Client: The target is a DUF7693 domain-containing protein from Pseudomonas.

Target sequence: MSAAPLSSRETCQLFRDIALGIRTLRNLDETPWADALGATMVVGADGWIITLRIHEDGRFHCERCESLDGRVYAFDSSQRYGTDPIELLSTWELARLATLLGEM

Starting antibody Fv: VH: QITLKESGPTLVKPTQTLTLTCTVSGFSLTRSSVHWIRQPPGKALEWLGVIRLTGRKKYNAAFMSRLTITKDNSKNQVVLTMNNMDPVDTATYYCARLDRVVQGLDYWGQGTLVTVSS VL: DIQMTQSPSSLSASVGDRVTITCKASQDVKNKLAWYQQKPGKAPKLLIYDATKLQTGVPDRFSGSGYGTDFTFTISSLQPEDIATYFCQQSKGGTSTFGQGTKLEIK

Predicted complex (target, then binder):
């Protein structure tokens, strides 16, 4: 029996909590920001595992997110709009998250 | 129930290659990193290296020329290979889990003593 | 490489005593410091992580403090079952170094 998938909304809330400082972001793979440009970065917050795609220009998308209880959000490349939880963040939330990631 | 168990030869001759397998249960290798640590008899713990949840590796610089860590996520196995063994490499070898929340090695195997002698 | 110097190398104390063990890092490791207890013939057991945080199931007589290069591990009231060797471990930068250990004995 597989767990129900994570929604973009639930995943967005995780990123909101990180931006607000409610959850602490950790670099799980120890890949610094500079080395992740054009590649992926794996980070964690309170046992959640987040795979981010980092573009050469520094923009990023959520490729995958796994909750502590094993539920999964995965970006579907065939659906390009409205599915990335990063796109649901406010401008302030996104800027704060980008700052935190850049310090990794 | 989280467990790790080291298996492999207990006696190795000098110059031979040591291969140890860490079999894990109760957690997934796609969600946690596994470290290898050794302890010569009566001496301090010595960190050897890590294989991370993504498969990326880091090694202690003192050993990196002869050390390889690999894993098979589907078999729940992490494998340590150490070339060119010497009697000074006689030690108890441990694998241990790094939890994704706790930044410490919270579960360890029981360890396996590997003796290197002629 | 970051070296960890642990003091003292051995210590003898009475039940009920306050015991203090220190670790000094050769470079700033921030809070990336853990403490382990190892009893003879057994694997180490994690007591404290992130320098100050008590692992689940560990008695609260154990505590840790420090940040950067100087770290202290304390047992507030020594119990007979605390006979062990204690190790610190730094993990800054994704590699790790253990201190050489402190052997604790009961008088």
């Amino acid at each position: 029996m597989s767990a129900a998938p994570l929604s973009s909304r639930e995943t967005c809330q995780l990123f909101r909590d990180i931006a607000l400082g409610i959850r602490t972001l950790r670099n799980l793979d120890e890949t610094p920001w500079a080395d992740a440009l054009g590649a992926t970065m794996v980070v964690g917050a309170d046992g959640w595992i987040i795979t981010l795609r980092i573009h050469e220009d520094g923009r990023f998308h959520c490729e995958r997110c796994e909750s502590l209880d094993g539920r999964v959000y995965a970006f579907d490349s065939s659906q390009r709009y409205g599915t990335d939880p990063i796109e649901l963040l406010s401008t302030w939330e996104l800027a704060r998250l980008a700052t935190l990631l850049g310090e990794m | 129930q989280i467990t790790l168990k080291e298996s492999g030869p207990t006696l190795v001759k000098p110059t031979q290659t040591l291969t140890l397998t860490c079999t894990v249960s109760g957690f997934s290798l796609t969600r946690s990193s596994v470290h290898w640590i050794r302890q010569p008899p009566g001496k301090a713990l010595e960190w050897l290296g890590v294989i991370r949840l993504t498969g990326r590796k880091k090694y202690n610089a003192a050993f990196m020329s002869r050390l390889t860590i690999t894993k098979d996520n589907s078999k729940n196995q992490v494998v340590l290979t150490m070339n060119n063994m010497d009697p000074v490499d006689t030690a108890t070898y441990y694998c241990a889990r790094l939890d994704r929340v706790v930044q410490g090695l919270d579960y360890w195997g029981q360890g396996t003593l590997v003796t290197v002698s002629s | 490489d970051i070296q960890m110097t642990q003091s003292p190398s051995s210590l003898s104390a009475s039940v009920g005593d306050r015991v203090t063990i220190t670790c000094k890092a050769s470079q700033d490791v921030k809070n990336k410091l853990a403490w382990y207890q190892q009893k003879p013939g057994k694997a180490p057991k994690l007591l404290i992580y992130d320098a100050t945080k008590l692992q689940t199931g560990v008695p609260d007589r154990f505590s840790g403090s420090g940040y950067g290069t100087d770290f202290t591990f304390t047992i507030s009231s020594l119990q007979p079952e605390d006979i062990a060797t204690y190790f610190c471990q730094q993990s800054k930068g994704g590699t790790s170094t253990f201190g050489q250990g402190t052997k604790l004995e009961i008088k």

Consultant: All the structures and effects discussed here come from computation, and none has been measured in an experiment.

Client: With each chain numbered sequentially, H: and L: marking the antibody's heavy and light chains, and target residues unprefixed, what does L:G94→H do?

Consultant: It is predicted to be tolerated, with no real gain. The glycine in CDR-L3 only grazes target E30, whereas histidine rests against P32. That contact seems to add little, so the starting design remains the running best.

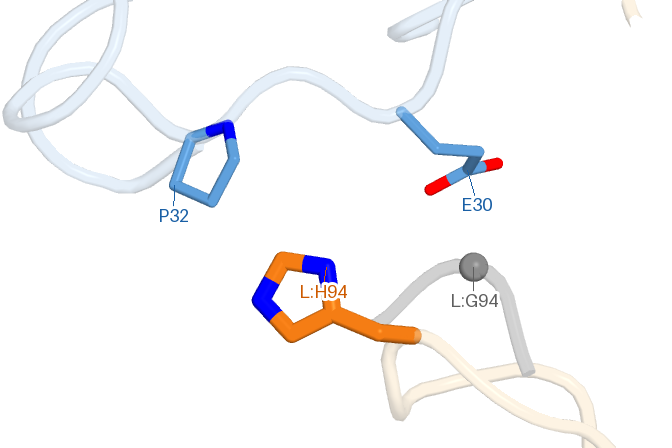
L:G94→H near target E30 and P32, with the old binder laid onto the new pose, the old residue in gray, the new in orange and the target's in blue. The close-ups each come from a single predicted structure, whose polar contacts are dashed; some don't hold up in repeat predictions, and the text doesn't count them.

Client: What about H:Q103→V, in CDR-H3?

Consultant: That mutant is predicted to bind worse. The glutamine lies against target R26, and a short, branched valine may not reach as far. Its placement is uncertain, so that reason is an inference.

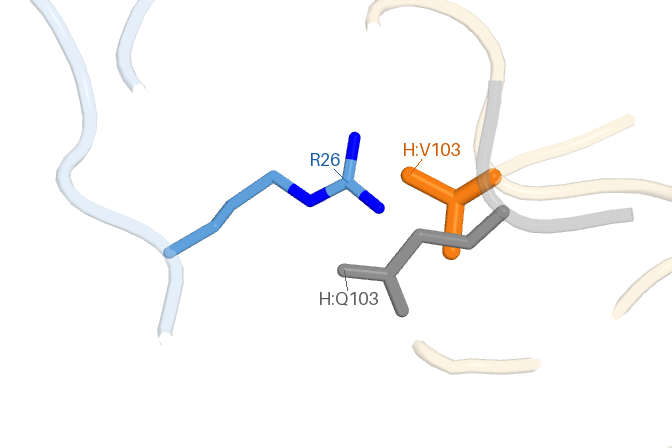
H:Q103→V beside target R26.

Client: How does H:R52→K fare in CDR-H2?

Consultant: Predicted binding is about the same, and the change is not kept. Arginine contacts target D29 and E30, while lysine retains only D29. Nearby, H:R56 trades its salt bridge with D29 for a hydrogen bond to the E30 backbone, so the rearrangements may roughly cancel.

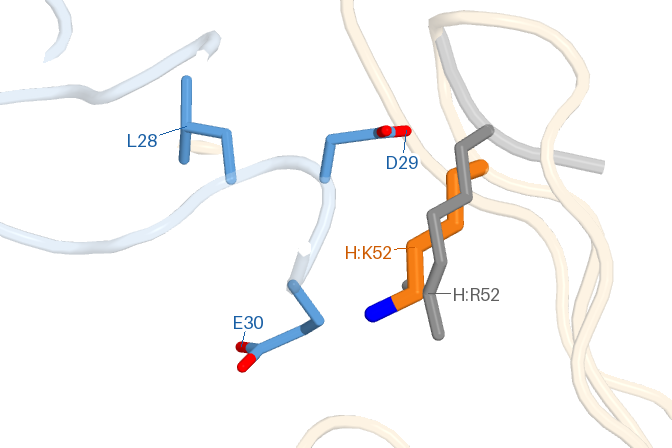
H:R52→K with target L28, D29 and E30.

Client: And H:T54→Y, in the same loop?

Consultant: It brings a large predicted loss. Threonine hydrogen-bonds to target D29 and fits against both D29 and V42. No reliable arrangement emerges for tyrosine, whose ring is probably too bulky to put a hydroxyl in the same place.

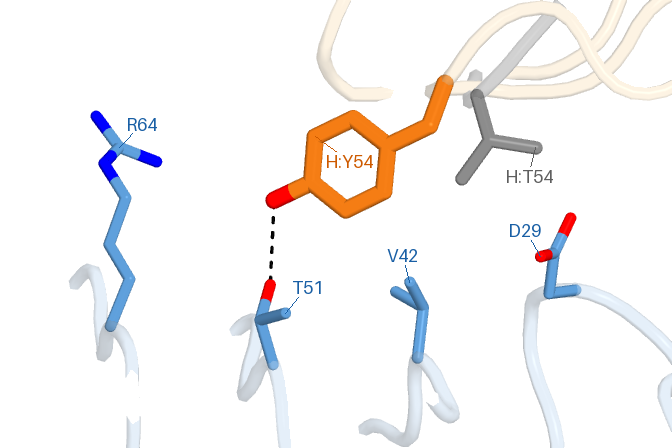
H:T54→Y among target D29, V42, T51 and R64.

Client: What happens with H:V101→S?

Consultant: This change is predicted to be damaging. The valine in CDR-H3 sits against target G47, where the lack of a side chain lets a nonpolar group approach the backbone. A smaller, polar serine may cover that surface less well, though its contacts cannot be assigned with confidence.

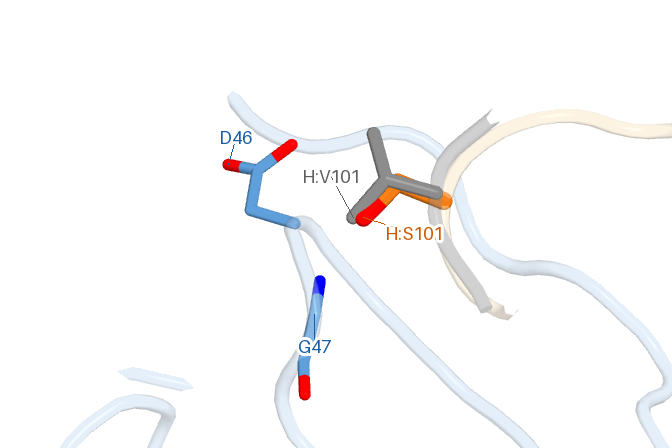
H:V101→S near target D46 and G47.

Client: What does H:R100→Y do next door?

Consultant: The mutant is predicted to bind worse. Arginine hydrogen-bonds to the target backbone at G47 and L68 and leans on G47 and I49. The tyrosine's position is unresolved, but a rigid ring would be unlikely to reproduce those bonds.

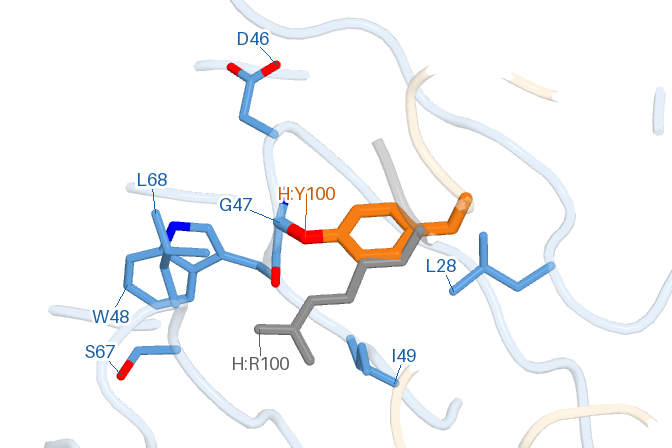
H:R100→Y with target residues including L28, G47, I49 and L68.

Client: How about H:L53→V, back in CDR-H2?

Consultant: The predicted loss is large. Leucine nestles against target L28 and I49, which form a hydrophobic patch. Valine is also nonpolar, but it is shorter and branches closer to the backbone. The mutant has no dependable structure, so poor reach is only the likely explanation.

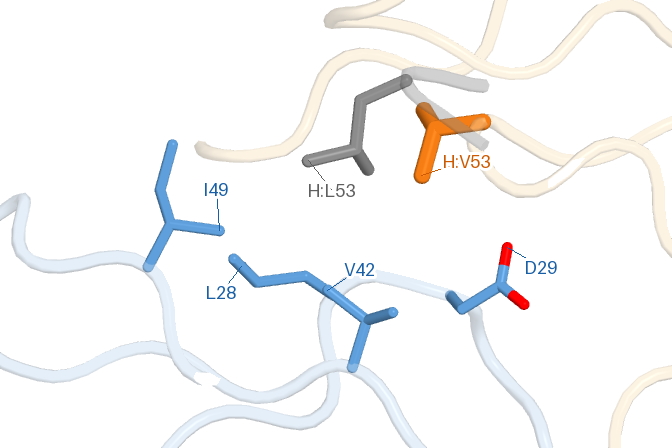
H:L53→V among target L28, D29, V42 and I49.

Client: What is the result for H:R52→P?

Consultant: It is predicted to be severely damaging. The change removes the side chain that lies along target D29 and E30, and the prediction does not settle on a new arrangement. Proline restricts the backbone and lacks an amide hydrogen, so it may also distort the loop carrying H:L53 and H:T54.

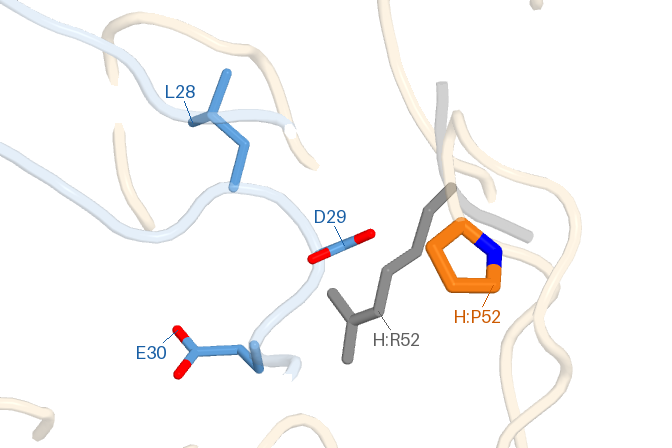
H:R52→P beside target L28, D29 and E30.

Client: And H:R56→H?

Consultant: That is a predicted loss. This CDR-H2 arginine rests on target D29 and forms a salt bridge with it. Histidine is shorter and mostly uncharged at neutral pH, so it is plausibly a poorer partner for the carboxylate, although where it would sit is unclear.

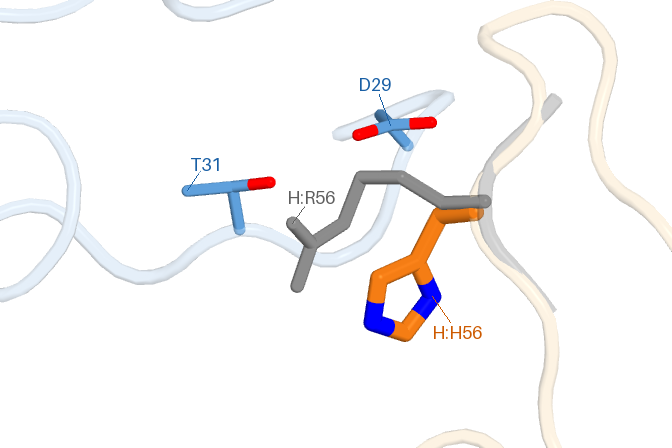
H:R56→H near target D29 and T31, with the mutant laid onto the earlier design's pose.

Client: How does H:T54→S compare with the running best?

Consultant: It is predicted to bind about equally well and is not carried forward. Serine keeps the hydrogen bond to target D29 but gives up threonine's packing. Around it, H:L53 shifts from I49 to V42, H:R56 shifts its packing from D29 to T31, and H:R52 gains a hydrogen bond to the D29 backbone. Set beside tyrosine, this suggests that a small hydroxyl-bearing residue is what suits the position.

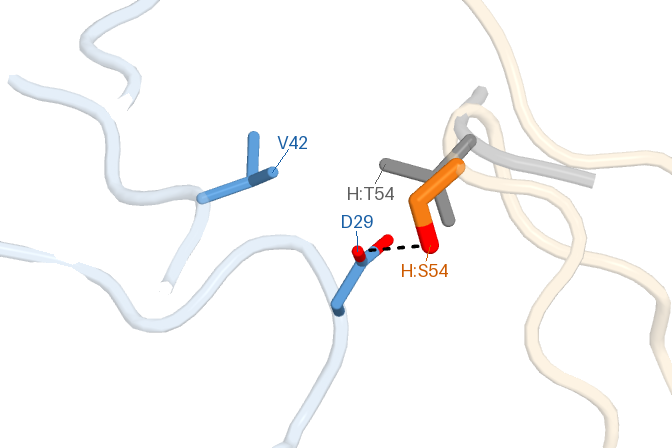
H:T54→S with target D29 and V42.

Client: What about H:R100→F?

Consultant: Binding is predicted to be worse. The phenylalanine side chain cannot make arginine's hydrogen bonds to the target backbone at G47 and L68, and it finds no convincing placement. Together with the tyrosine result, this hints that large aromatic rings fit poorly here.

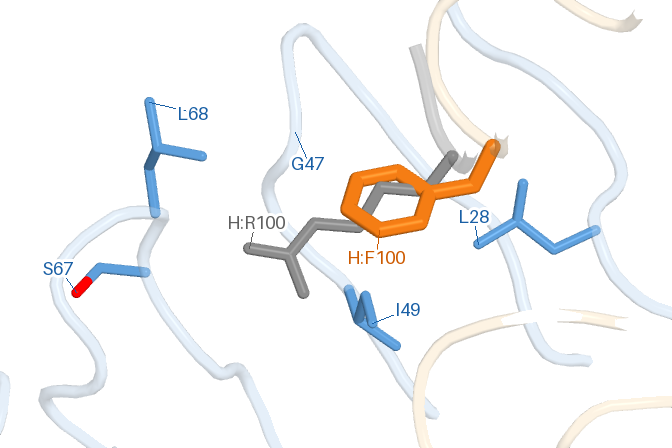
H:R100→F among target L28, G47, I49, S67 and L68.

Client: What does H:V102→T do in CDR-H3?

Consultant: It gives a large predicted gain and becomes the running best. Valine has no persistent contact with the target. With threonine, the backbones of both H:T102 and H:V101 hydrogen-bond to target R26. The two side chains are similar in shape and the new bonds come from the main chain, so the hydroxyl may act indirectly, by favoring a loop conformation that faces R26.

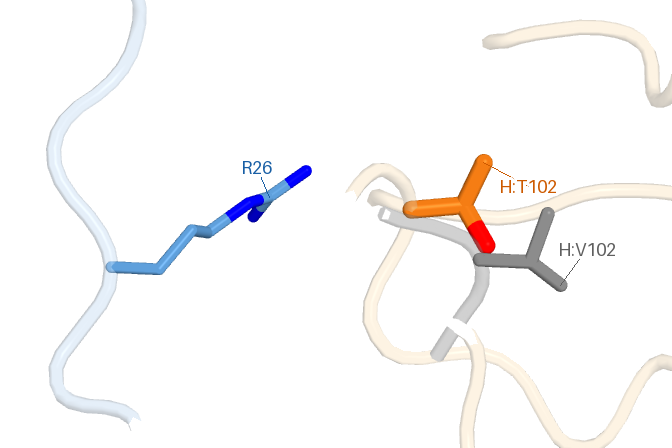
H:V102→T beside target R26.

Client: From there, what follows from H:T102→I?

Consultant: A predicted loss, so threonine stays. Isoleucine merely brushes target R26, and the backbone hydrogen bond at this position disappears. L:K53 also comes close to R26, bringing like charges together, and a new bond from H:R52 to the D29 backbone apparently does not compensate. Valine, isoleucine and threonine all branch at the same carbon, which points to polarity as threonine's advantage.

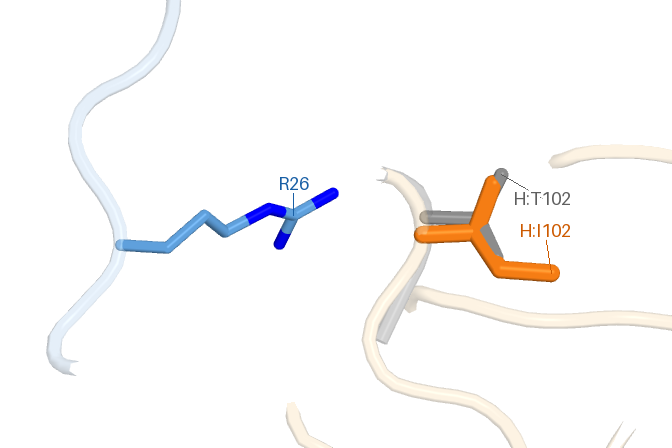
H:T102→I beside target R26.

Client: How does H:R100→N turn out?

Consultant: This mutant is predicted to bind better, and the change joins H:T102 in the running best. Arginine's hydrogen bond to the target G47 backbone and its packing with G47 and I49 give way to asparagine lying against L28. Meanwhile, H:R52 gains a hydrogen bond to the D29 backbone and H:T54 gains contact with V42. Arginine's bonds thus look dispensable. A compact polar residue may let the neighboring loops settle, whereas the aromatic rings, tried before H:T102 was present, may have been too bulky.

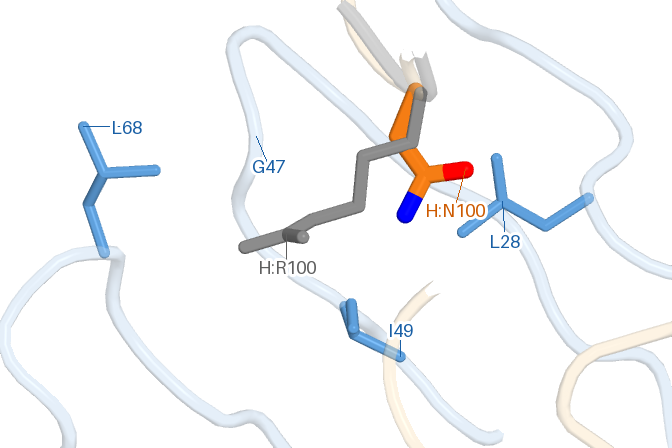
H:R100→N with target L28, G47, I49 and L68.

Client: And H:Q103→G on that design?

Consultant: It is predicted to be damaging, and glutamine is retained. Glycine has no side chain to lay against target R26 and hardly reaches it. H:T102 recovers its backbone hydrogen bond to R26, which is missing in the running best, but that seems insufficient. As with valine, the result suggests that this position needs length.

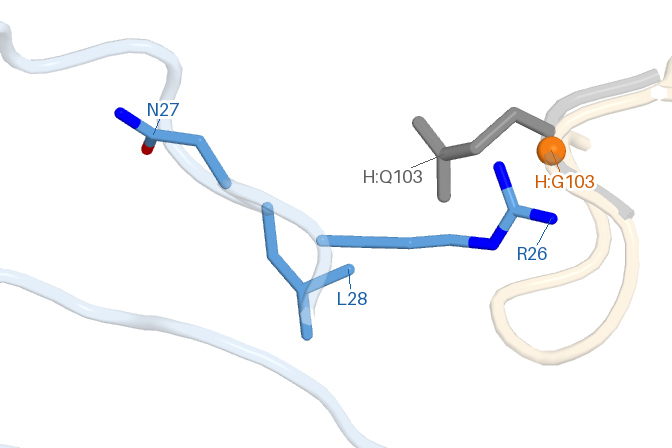
H:Q103→G near target R26, N27 and L28.

Client: What is predicted for H:R52→H?

Consultant: The change is predicted to be advantageous, and it enters the running best. Histidine keeps the packing against target D29 and E30 but hydrogen-bonds to the backbone of L28, where arginine bonds to that of D29. The gain comes even though H:R56 loses a hydrogen bond to T31. Since lysine makes little difference and proline is far worse, the position seems to favor a well-placed hydrogen-bonding side chain without requiring a positive charge.

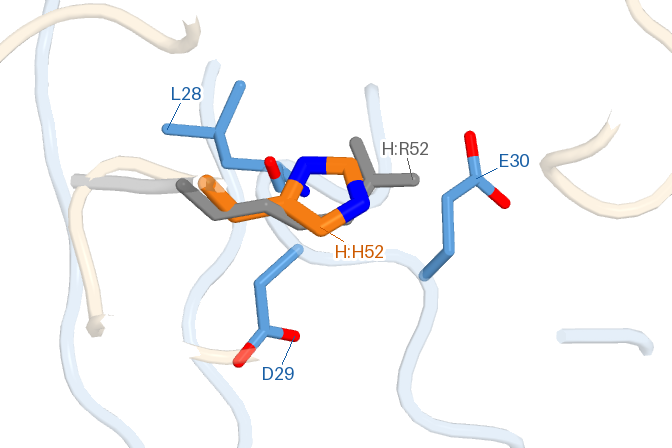
H:R52→H with target L28, D29 and E30.

Client: What does H:T54→Y do in this setting?

Consultant: It is predicted to bind worse, so threonine remains. Here tyrosine does find a place against target V42, but the hydrogen bond and packing with D29 are gone. The loss is milder than in the starting design, and it supports the idea that the D29 bond, which serine preserves, matters more than touching V42.

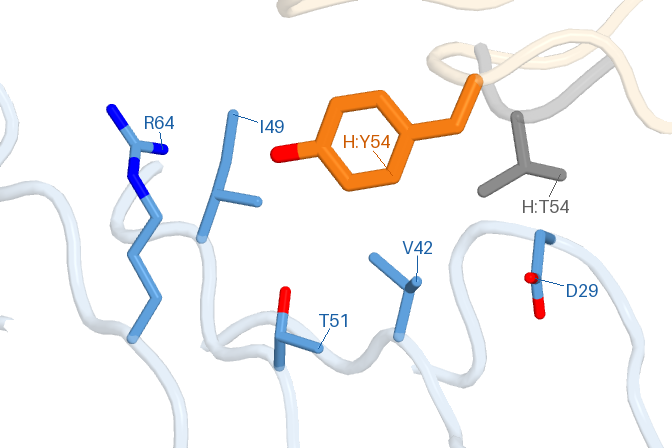
H:T54→Y among target D29, V42, I49, T51 and R64.

Client: Which design is best overall?

Consultant: The one carrying H:R52→H + H:R100→N + H:V102→T. It is predicted to bind far better than the starting design, and its interface is modelled with confidence.

Final sequence: VH: QITLKESGPTLVKPTQTLTLTCTVSGFSLTRSSVHWIRQPPGKALEWLGVIHLTGRKKYNAAFMSRLTITKDNSKNQVVLTMNNMDPVDTATYYCARLDNVTQGLDYWGQGTLVTVSS VL: DIQMTQSPSSLSASVGDRVTITCKASQDVKNKLAWYQQKPGKAPKLLIYDATKLQTGVPDRFSGSGYGTDFTFTISSLQPEDIATYFCQQSKGGTSTFGQGTKLEIK

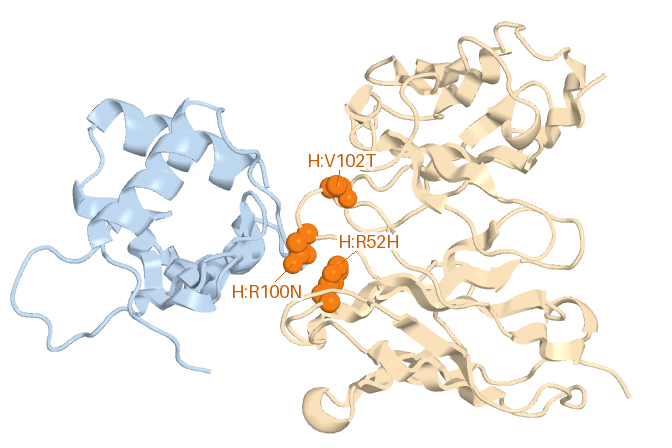
The whole final complex, with the target in pale blue, the binder in pale orange and the side chains that differ from the start as orange spheres.

Client: So what does this target want from a binder?

Consultant: The predictions favor a binder that holds the target loop from R26 to E30 and covers the neighboring V42 and I49. In CDR-H2, that means histidine at H:52 bonding to the L28 backbone, leucine at H:53 reaching L28 and I49, threonine or serine at H:54 bonding to D29, and arginine at H:56, which in the final design bonds to the backbone of D29 and E30.

In CDR-H3, they favor a compact asparagine at H:100 against L28, valine at H:101 resting on D46 with its backbone bonded to R26, and glutamine at H:103 lying along R26. Threonine is preferred at H:102, although it has no steady target contact in the final model, so contacts alone do not explain its value. Salt bridges from H:R31 to E66 and from L:D50 to R26 complete the interface, but no mutant tests them.

The predictions argue against large aromatic rings at H:54 and H:100, proline at H:52, and nonpolar branched residues at H:102. They also disfavor shortening the side chains at H:53, H:56, H:101 and H:103.